Substitutions in an antibody Fv against a cupin barrel protein

A lone tryptophan, set in a loop near several acidic side chains, was the most distinctive residue of this site on the Cupin 2 conserved barrel domain-containing protein from Alphaproteobacteria.

Target sequence: MTAPRDLPYTITGRDLVSQIQDLRVQILTLSDGECIPWHFHSTVYDIFVCLQGITRIKTRGPDAQYFLAAGEHCTVAPNTAHEVSCQDTQGCKFVLVQGIGAHDFNLAGNAIAADNL

Starting Fv: VH: EVQLVESGGGLVQPGGSLRLSCVASGLDFSDGRTSWVRQAPGKGLEWVSAISGSGDSTYYSDSVKGRFTISRDSSMNTLYLQMDSLRVEDTAVYFCARKRRRSELDRNKPSNAFHYWGQGTLVTVSS VL: QSVVTQPPSVSAAPGQKVTISCSGGSFNIGDYDVSWYQQLPGTAPKLLIYDDDERPSGIPDRFSGSKSGTSATLDITGLQTGDEADYYCGTKDSSRNGMVFGGGTKLTVL

Structure prediction before any mutation:
């Protein structure tokens, strides 16, 4: 875990694989009941590649749902709100690849509205 | 048939400690996430704590974090809630609550709901 | 106060319909499955509705759930005196990896 500040969520594992130039590759581990809450990125694409379990990704605008088994992948465009969780009780592990752009994290909805207008 | 049976409640003074137990039959705590939910007299339900099926991840509400510790013993299929530094506000009936077993999941729908509940154990914190 | 709100009480006569609302926001009701629980006096909660509108086995179809946007609804038709209870909605609290419940609604059958 190499994040320099508190994130608005907690997951079991976040391992930095590499950060070179404008590329960041992480391996994330979610236990049952954990999620990366609904959020979007202003400029970067998120590429998800499942390693273990079933990774569930929901999007809005457009509305879609992806269930990724090991080896499967999907991509979420900038400004597309998405939520990441695991589908079953055994958790999941996946690679997150983020490329050129700001690696920001913008909560979608009202969760931080009172504090971050 | 699934049964959850809580025990270990009682009367304790502020600053004291208690350990609650929840014994399961008909399900295995290692097969999914389990929670403690409490209800103060005349009040609503409040989620307190949860532990993952693997036992490696634990979660707490802000009201109990740092004072309560959830754990389990997989060999005895028993969930525990160690409650330290108890306050009058912790007075409640404490329920063990469980989502569906993995074998009961159908379709690709998430299920966060508590399908199984114990009957609860009363904790009274009073001088 | 809970970030998910319910009316504190509702009432109706036997045989009538009652509607209990559960209001939240985008980060809870809008994003995650809603469940409903019945708590008869002196008993543990019992699941009535899960995944917004699904009934577990043994729950009669006069109990139904629905969700629109950031609001969920429990409908009870054919009201019986045995339905007099407290009713709670619940949904995911993603910031705590936990659950959040509404404050509860007392149903009185007149």

All structures and binding effects described here were computed, and none was measured at the bench. Numbering runs sequentially along each chain, without an antibody numbering scheme. Each round modified the incumbent, the best design up to that point, which stayed in place unless a variant surpassed it.

1. Heavy-chain p.Arg33Lys + light-chain p.Ser95Gly was predicted to diminish binding. Heavy-chain Arg33 had made a backbone hydrogen bond to target Asp32 and rested on target Gly33, while light-chain Ser95 only grazed target Pro8. The variant could not be placed reliably. Lysine keeps the charge but lacks arginine's flat guanidinium group, and glycine loosens a loop, so either might have been responsible.

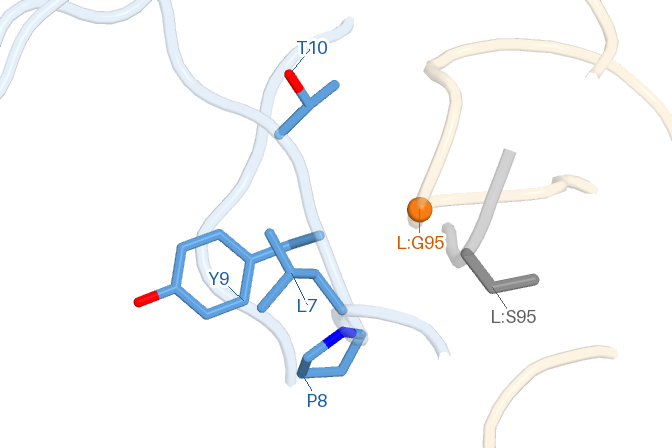
Light-chain p.Ser95Gly, with the old side chain in gray, the new residue in orange and target Leu7, Pro8, Tyr9 and Thr10 in blue. Here and below, any dashes link polar atoms that lie close in one sampled model; only those that persist from model to model count as bonds in the text.

2. Heavy-chain p.Gly32Arg + p.Arg33Tyr gave a predicted loss. Heavy-chain Gly32 had lain at the edge of target Asp32 and Thr89, next to the contacts of heavy-chain Arg33. No dependable complex emerged, leaving crowding at the glycine and removal of the original arginine both plausible causes.

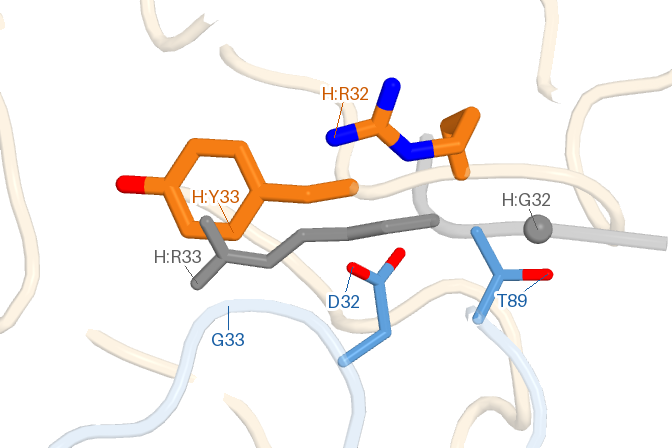
Heavy-chain p.Gly32Arg + p.Arg33Tyr beside target Asp32, Gly33 and Thr89.

3. Light-chain p.Ser26Asp + p.Ser94Trp was predicted to boost binding greatly. In CDR-L3, Ser94 had merely brushed target Cys35 and Pro37, whereas tryptophan spread across target Pro8, Tyr9, Pro37 and Leu107. A broad indole suits such a nonpolar patch and probably supplied the gain, since light-chain Asp26 made no lasting contact, but neither substitution was tested alone. Both were carried forward.

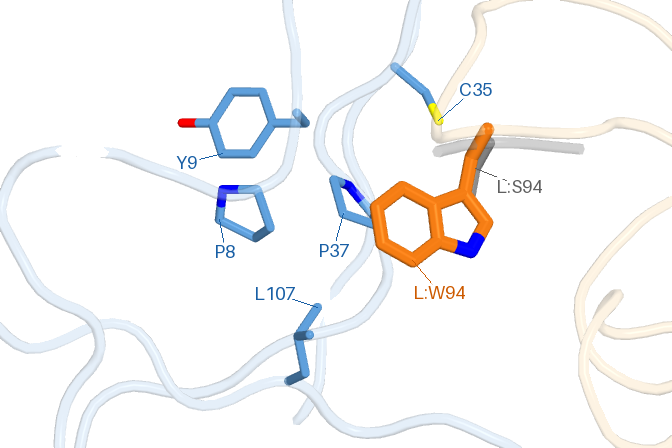
Light-chain p.Ser94Trp among target Pro8, Tyr9, Cys35, Pro37 and Leu107.

4. With heavy-chain p.Ser30Asn + p.Pro110Ser and light-chain p.Pro56Glu + p.Trp94Ser, predicted affinity decreased. Heavy-chain Asn30 preserved the backbone hydrogen bond to target Gln90, heavy-chain residue 110 moved from target Arg56 to Phe67, and light-chain residue 56 stayed out of contact. The likeliest cause was removal of the indole, whose replacement scarcely reached target Cys35.

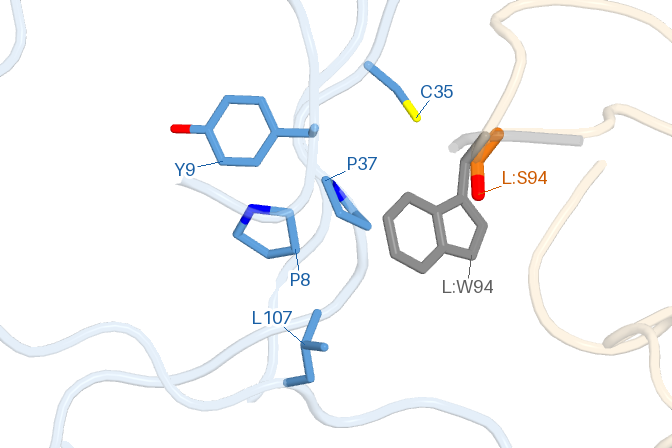
Light-chain p.Trp94Ser with target Pro8, Tyr9, Cys35, Pro37 and Leu107.

5. Heavy-chain p.Arg33Glu + light-chain p.Asn97Asp was predicted to be severely damaging. Light-chain Asn97 had hydrogen-bonded to the backbone of target Thr10 and leaned on target Glu34. The substitutions would have put carboxylates near target Asp32 and Glu34, suggesting repulsion, although the variant's placement was too uncertain to show it.

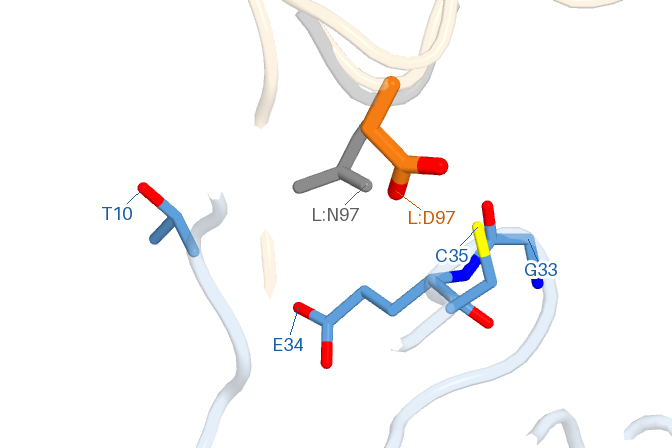
Light-chain p.Asn97Asp, overlaid on the incumbent's pose, near target Thr10, Gly33, Glu34 and Cys35.

6. Heavy-chain p.Ser30Phe + p.Arg33His with light-chain p.Gly30Asp + p.Tyr32Phe brought a large predicted loss. Heavy-chain Ser30 had bonded through its backbone to target Gln90, light-chain Gly30 had skimmed target Arg60, and light-chain Tyr32 had lain against target Trp38 and Glu83. Without a trustworthy complex the causes could not be separated, but heavy-chain Arg33 had again been replaced.

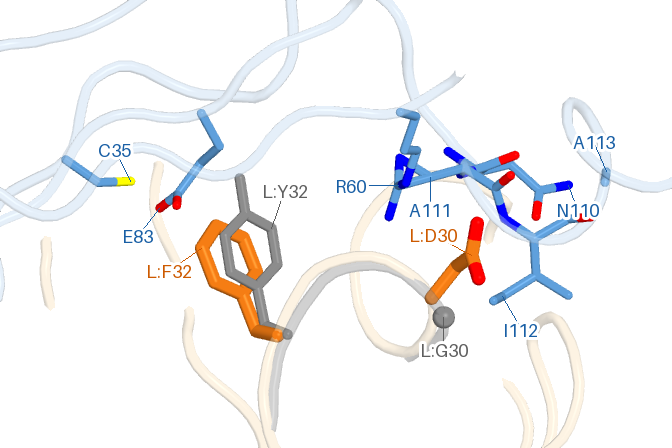
Light-chain p.Gly30Asp + p.Tyr32Phe, overlaid on the incumbent's pose, near target Cys35, Arg60, Glu83 and Asn110.

7. Heavy-chain p.Ser57Arg + p.Lys99Ser was predicted to diminish binding sharply. Heavy-chain Arg57 kept serine's hydrogen bond to target Thr12, dropped that to Ser31 and formed a salt bridge with Glu34. However, the bridge from heavy-chain Lys99 to target Asp32 vanished, the Fv shifted, and heavy-chain Arg102 lost its bridge to target Asp88. The lysine may therefore have held neighbouring contacts in register.

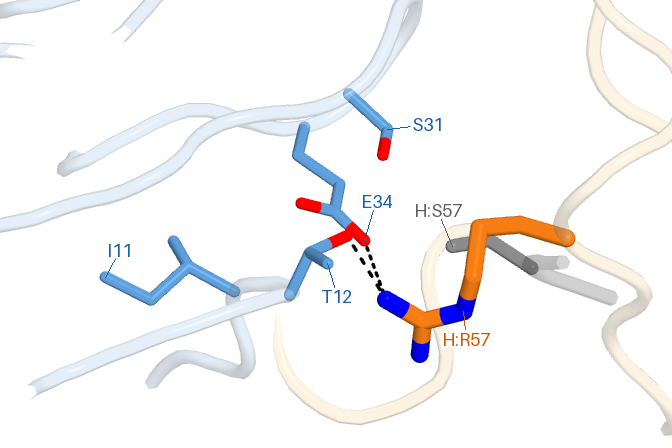
Heavy-chain p.Ser57Arg beside target Ile11, Thr12, Ser31 and Glu34.

8. Heavy-chain p.Asn108Arg + p.Pro110His was predicted to be advantageous. The direct contacts did not explain why: the arginine touched target Phe67 less than asparagine had, and the histidine sat against target Arg56 as proline had. New backbone hydrogen bonds from heavy-chain Lys109 to target Gln87 and from heavy-chain Arg33 to target Asp32 suggested better-seated loops. This variant became the incumbent.

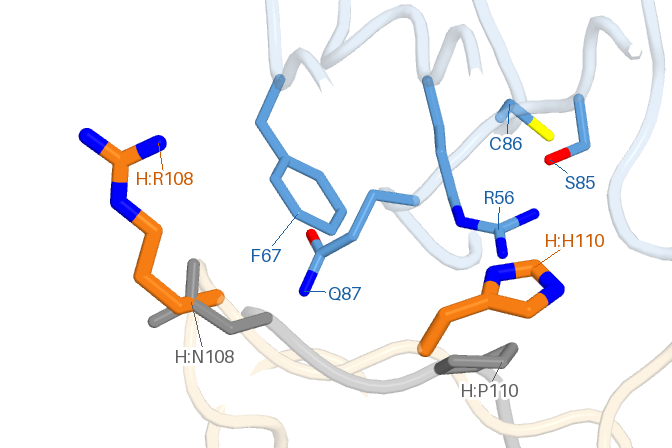
Heavy-chain p.Asn108Arg + p.Pro110His near target Arg56, Phe67 and Gln87.

9. After heavy-chain p.His110Asp + light-chain p.Asp31Arg, predicted affinity decreased steeply. Light-chain Asp31 had formed a salt bridge with target Arg60 and hydrogen bonds with target Trp38 and Asn110. Reversing its charge probably set arginine against arginine. No reliable arrangement was found, and losing the histidine against target Arg56 may also have mattered.

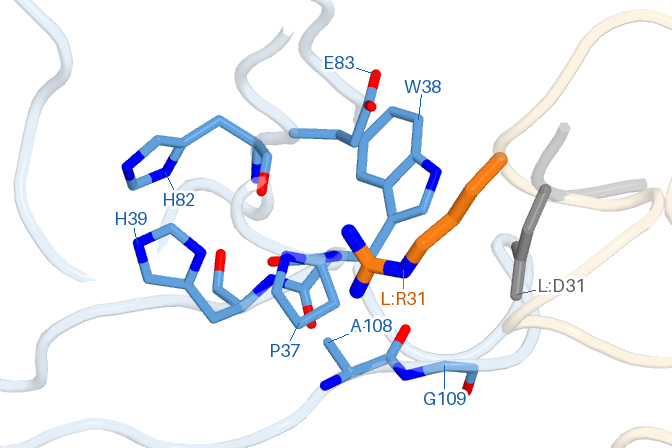
Light-chain p.Asp31Arg, overlaid on the incumbent's pose, near target Pro37, Trp38, Glu83 and Gly109.

10. Heavy-chain p.Asp31Glu + p.Leu105Ile with light-chain p.Tyr32Phe + p.Asn97Trp was predicted to be highly damaging. Heavy-chain Asp31 had offered a backbone bond to target Thr89, and heavy-chain Leu105 hardly met the target. Light-chain Tyr32 and Asn97 had hydrogen-bonded to the target backbone at Trp38 and Thr10, respectively. Phenylalanine lacks the necessary hydroxyl, and tryptophan may have been too bulky, though the variant's geometry remained unresolved.

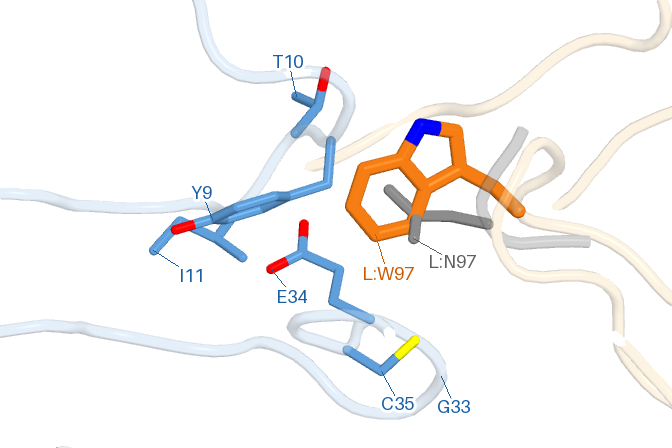
Light-chain p.Asn97Trp, overlaid on the incumbent's pose, near target Tyr9, Thr10, Glu34 and Cys35.

11. Heavy-chain p.Ser52Pro + p.Arg101Pro + p.Arg107Pro + p.Asn112Asp yielded a predicted gain. The Fv shifted, with heavy-chain Pro52 settling against target Ser31 and heavy-chain Asp56 hydrogen-bonding to it. In CDR-H3, residue 101 remained out of contact, Pro107 gave up most of arginine's packing on target Ile54, and Asp112 approached the like-charged target Asp32. Loop stiffening by the prolines perhaps outweighed those drawbacks. All four passed into the new incumbent.

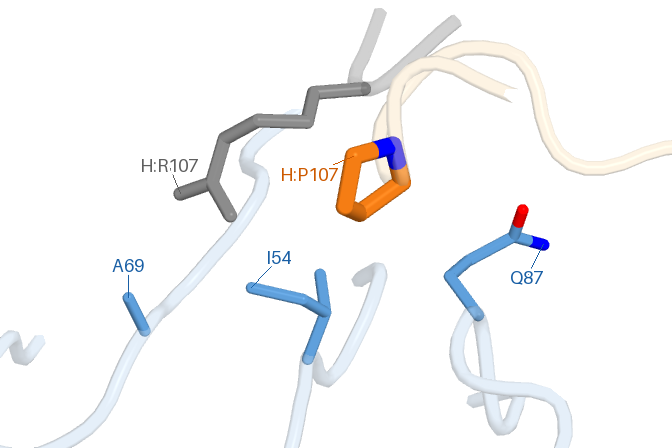
Heavy-chain p.Arg107Pro beside target Ile54, Ala69 and Gln87.

12. Heavy-chain p.Pro52Ser + p.Arg108Asn + p.His110Pro with light-chain p.Trp94Ser was predicted to diminish binding greatly. These reversions removed the packing on target Ser31, weakened that on Phe67, broke histidine's hydrogen bond to Gln87 and largely uncovered the nonpolar patch. The Fv moved and found other hydrogen bonds, which apparently did not compensate.

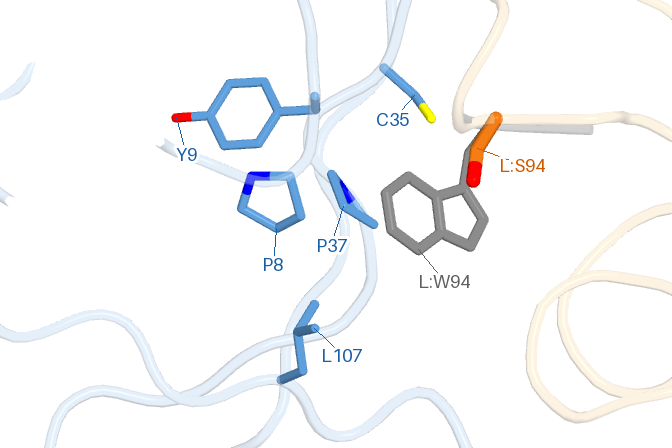
Light-chain p.Trp94Ser facing target Pro8, Tyr9, Cys35, Pro37 and Leu107.

13. For heavy-chain p.Ser57Glu + p.Arg102Ser with light-chain p.Asn28Val + p.Lys92Gln, the predicted loss was large. The original residues had, in that order, hydrogen-bonded to target Thr12, paired with Asp88, rested on Asn110 and hydrogen-bonded to the Gly33 backbone. The variant had no convincing placement. Removing two positive charges and adding a negative one probably suited this acidic surface poorly.

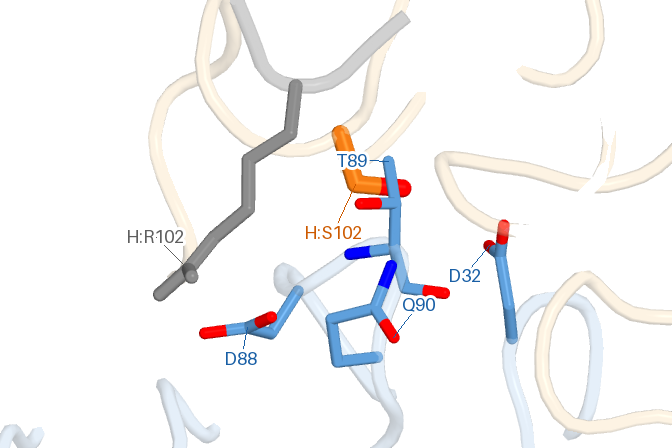
Heavy-chain p.Arg102Ser, overlaid on the incumbent's pose, near target Asp32, Asp88, Thr89 and Gln90.

14. Heavy-chain p.Pro52Ser + light-chain p.Trp94Ser was predicted to be very damaging. Packing on target Ser31, Pro8, Tyr9 and Leu107 disappeared, and the Fv shifted. This pair sufficed for a large predicted loss even with heavy-chain Arg108 and His110 intact, although the share of each remained unknown.

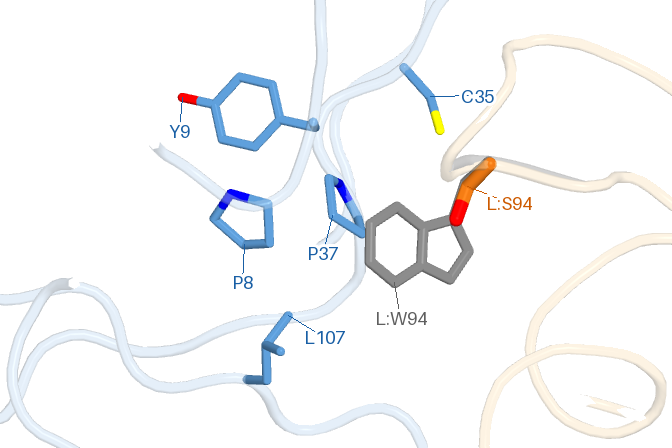
Light-chain p.Trp94Ser alongside target Pro8, Tyr9, Cys35, Pro37 and Leu107.

15. With heavy-chain p.His110Ser + light-chain p.Trp94Met, predicted affinity decreased. Serine lost histidine's hydrogen bond to target Gln87 and most of its packing there. Methionine lay against target Cys35 and Pro37 but missed Pro8, Tyr9 and Leu107, suggesting that the patch rewarded breadth as well as hydrophobicity.

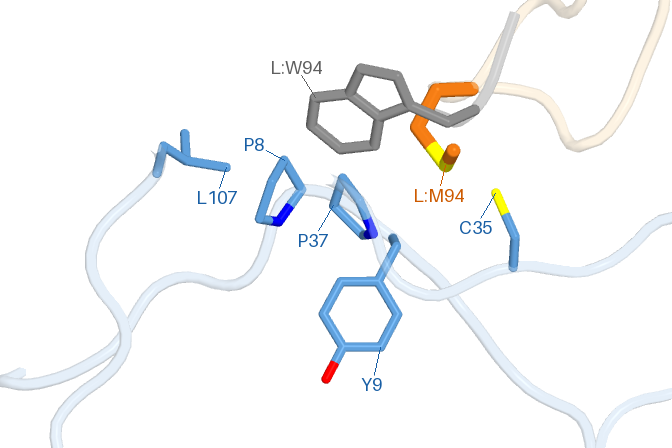
Light-chain p.Trp94Met among target Pro8, Tyr9, Cys35, Pro37 and Leu107.

16. Heavy-chain p.Asp56His + p.Tyr59Asn was predicted to be damaging. Histidine gave up the hydrogen bond to target Ser31, and asparagine seemed too short to reproduce tyrosine's bond and packing with target Glu34. In the shifted complex, heavy-chain Ser57 bonded to that glutamate instead, but heavy-chain Pro52 lost its packing.

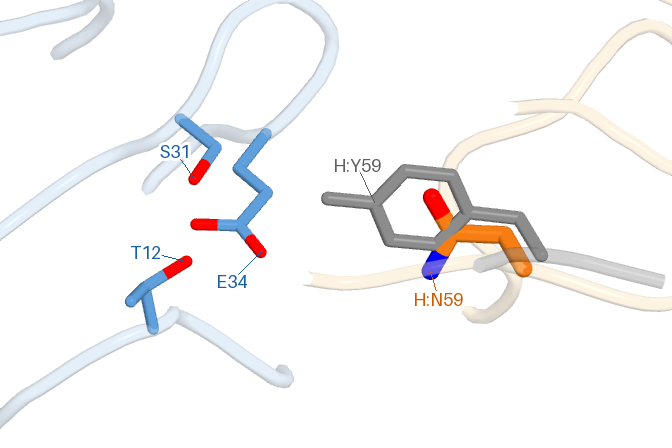
Heavy-chain p.Tyr59Asn beside target Thr12, Ser31 and Glu34.

The best design overall came from round 11, with a confidently modelled interface and a large predicted gain over the start. It carried heavy-chain p.Ser52Pro + p.Arg101Pro + p.Arg107Pro + p.Asn108Arg + p.Pro110His + p.Asn112Asp and light-chain p.Ser26Asp + p.Ser94Trp.

Final Fv: VH: EVQLVESGGGLVQPGGSLRLSCVASGLDFSDGRTSWVRQAPGKGLEWVSAIPGSGDSTYYSDSVKGRFTISRDSSMNTLYLQMDSLRVEDTAVYFCARKRPRSELDPRKHSDAFHYWGQGTLVTVSS VL: QSVVTQPPSVSAAPGQKVTISCSGGDFNIGDYDVSWYQQLPGTAPKLLIYDDDERPSGIPDRFSGSKSGTSATLDITGLQTGDEADYYCGTKDWSRNGMVFGGGTKLTVL

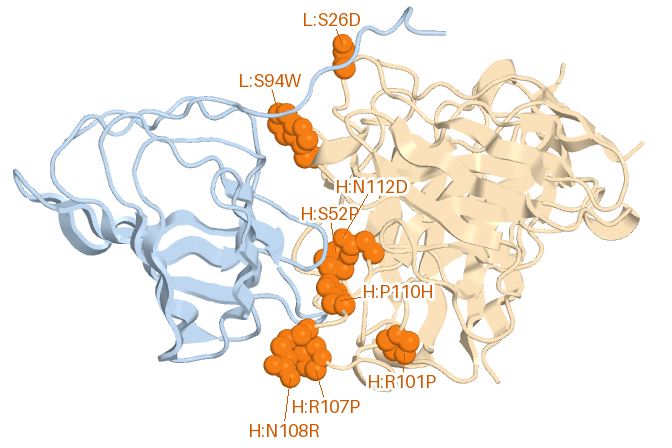
The whole final complex, with the target pale blue, the binder pale orange and side chains that differ from the start as orange spheres.

Because substitutions always came in groups, the preferences at single positions were inferences. On the light chain, the predictions favored a broad aromatic at 94 over target Pro8, Tyr9, Pro37 and Leu107, and a carboxylate at 31 facing target Arg60. They also favored keeping light-chain Tyr32, Lys92 and Asn97, whose polar tips reached the target backbone.

On the heavy chain, they favored Arg33 and Lys99 at target Asp32, Arg102 at target Asp88, and a tyrosine at 59 reaching target Glu34. Heavy-chain Pro52 and Asp56 suited target Ser31, as heavy-chain His110 suited target Gln87. The predictions argued against shrinking light-chain Trp94, reversing the charge of light-chain Asp31, replacing heavy-chain Arg33, or stripping away the basic partners of the target's acidic loops.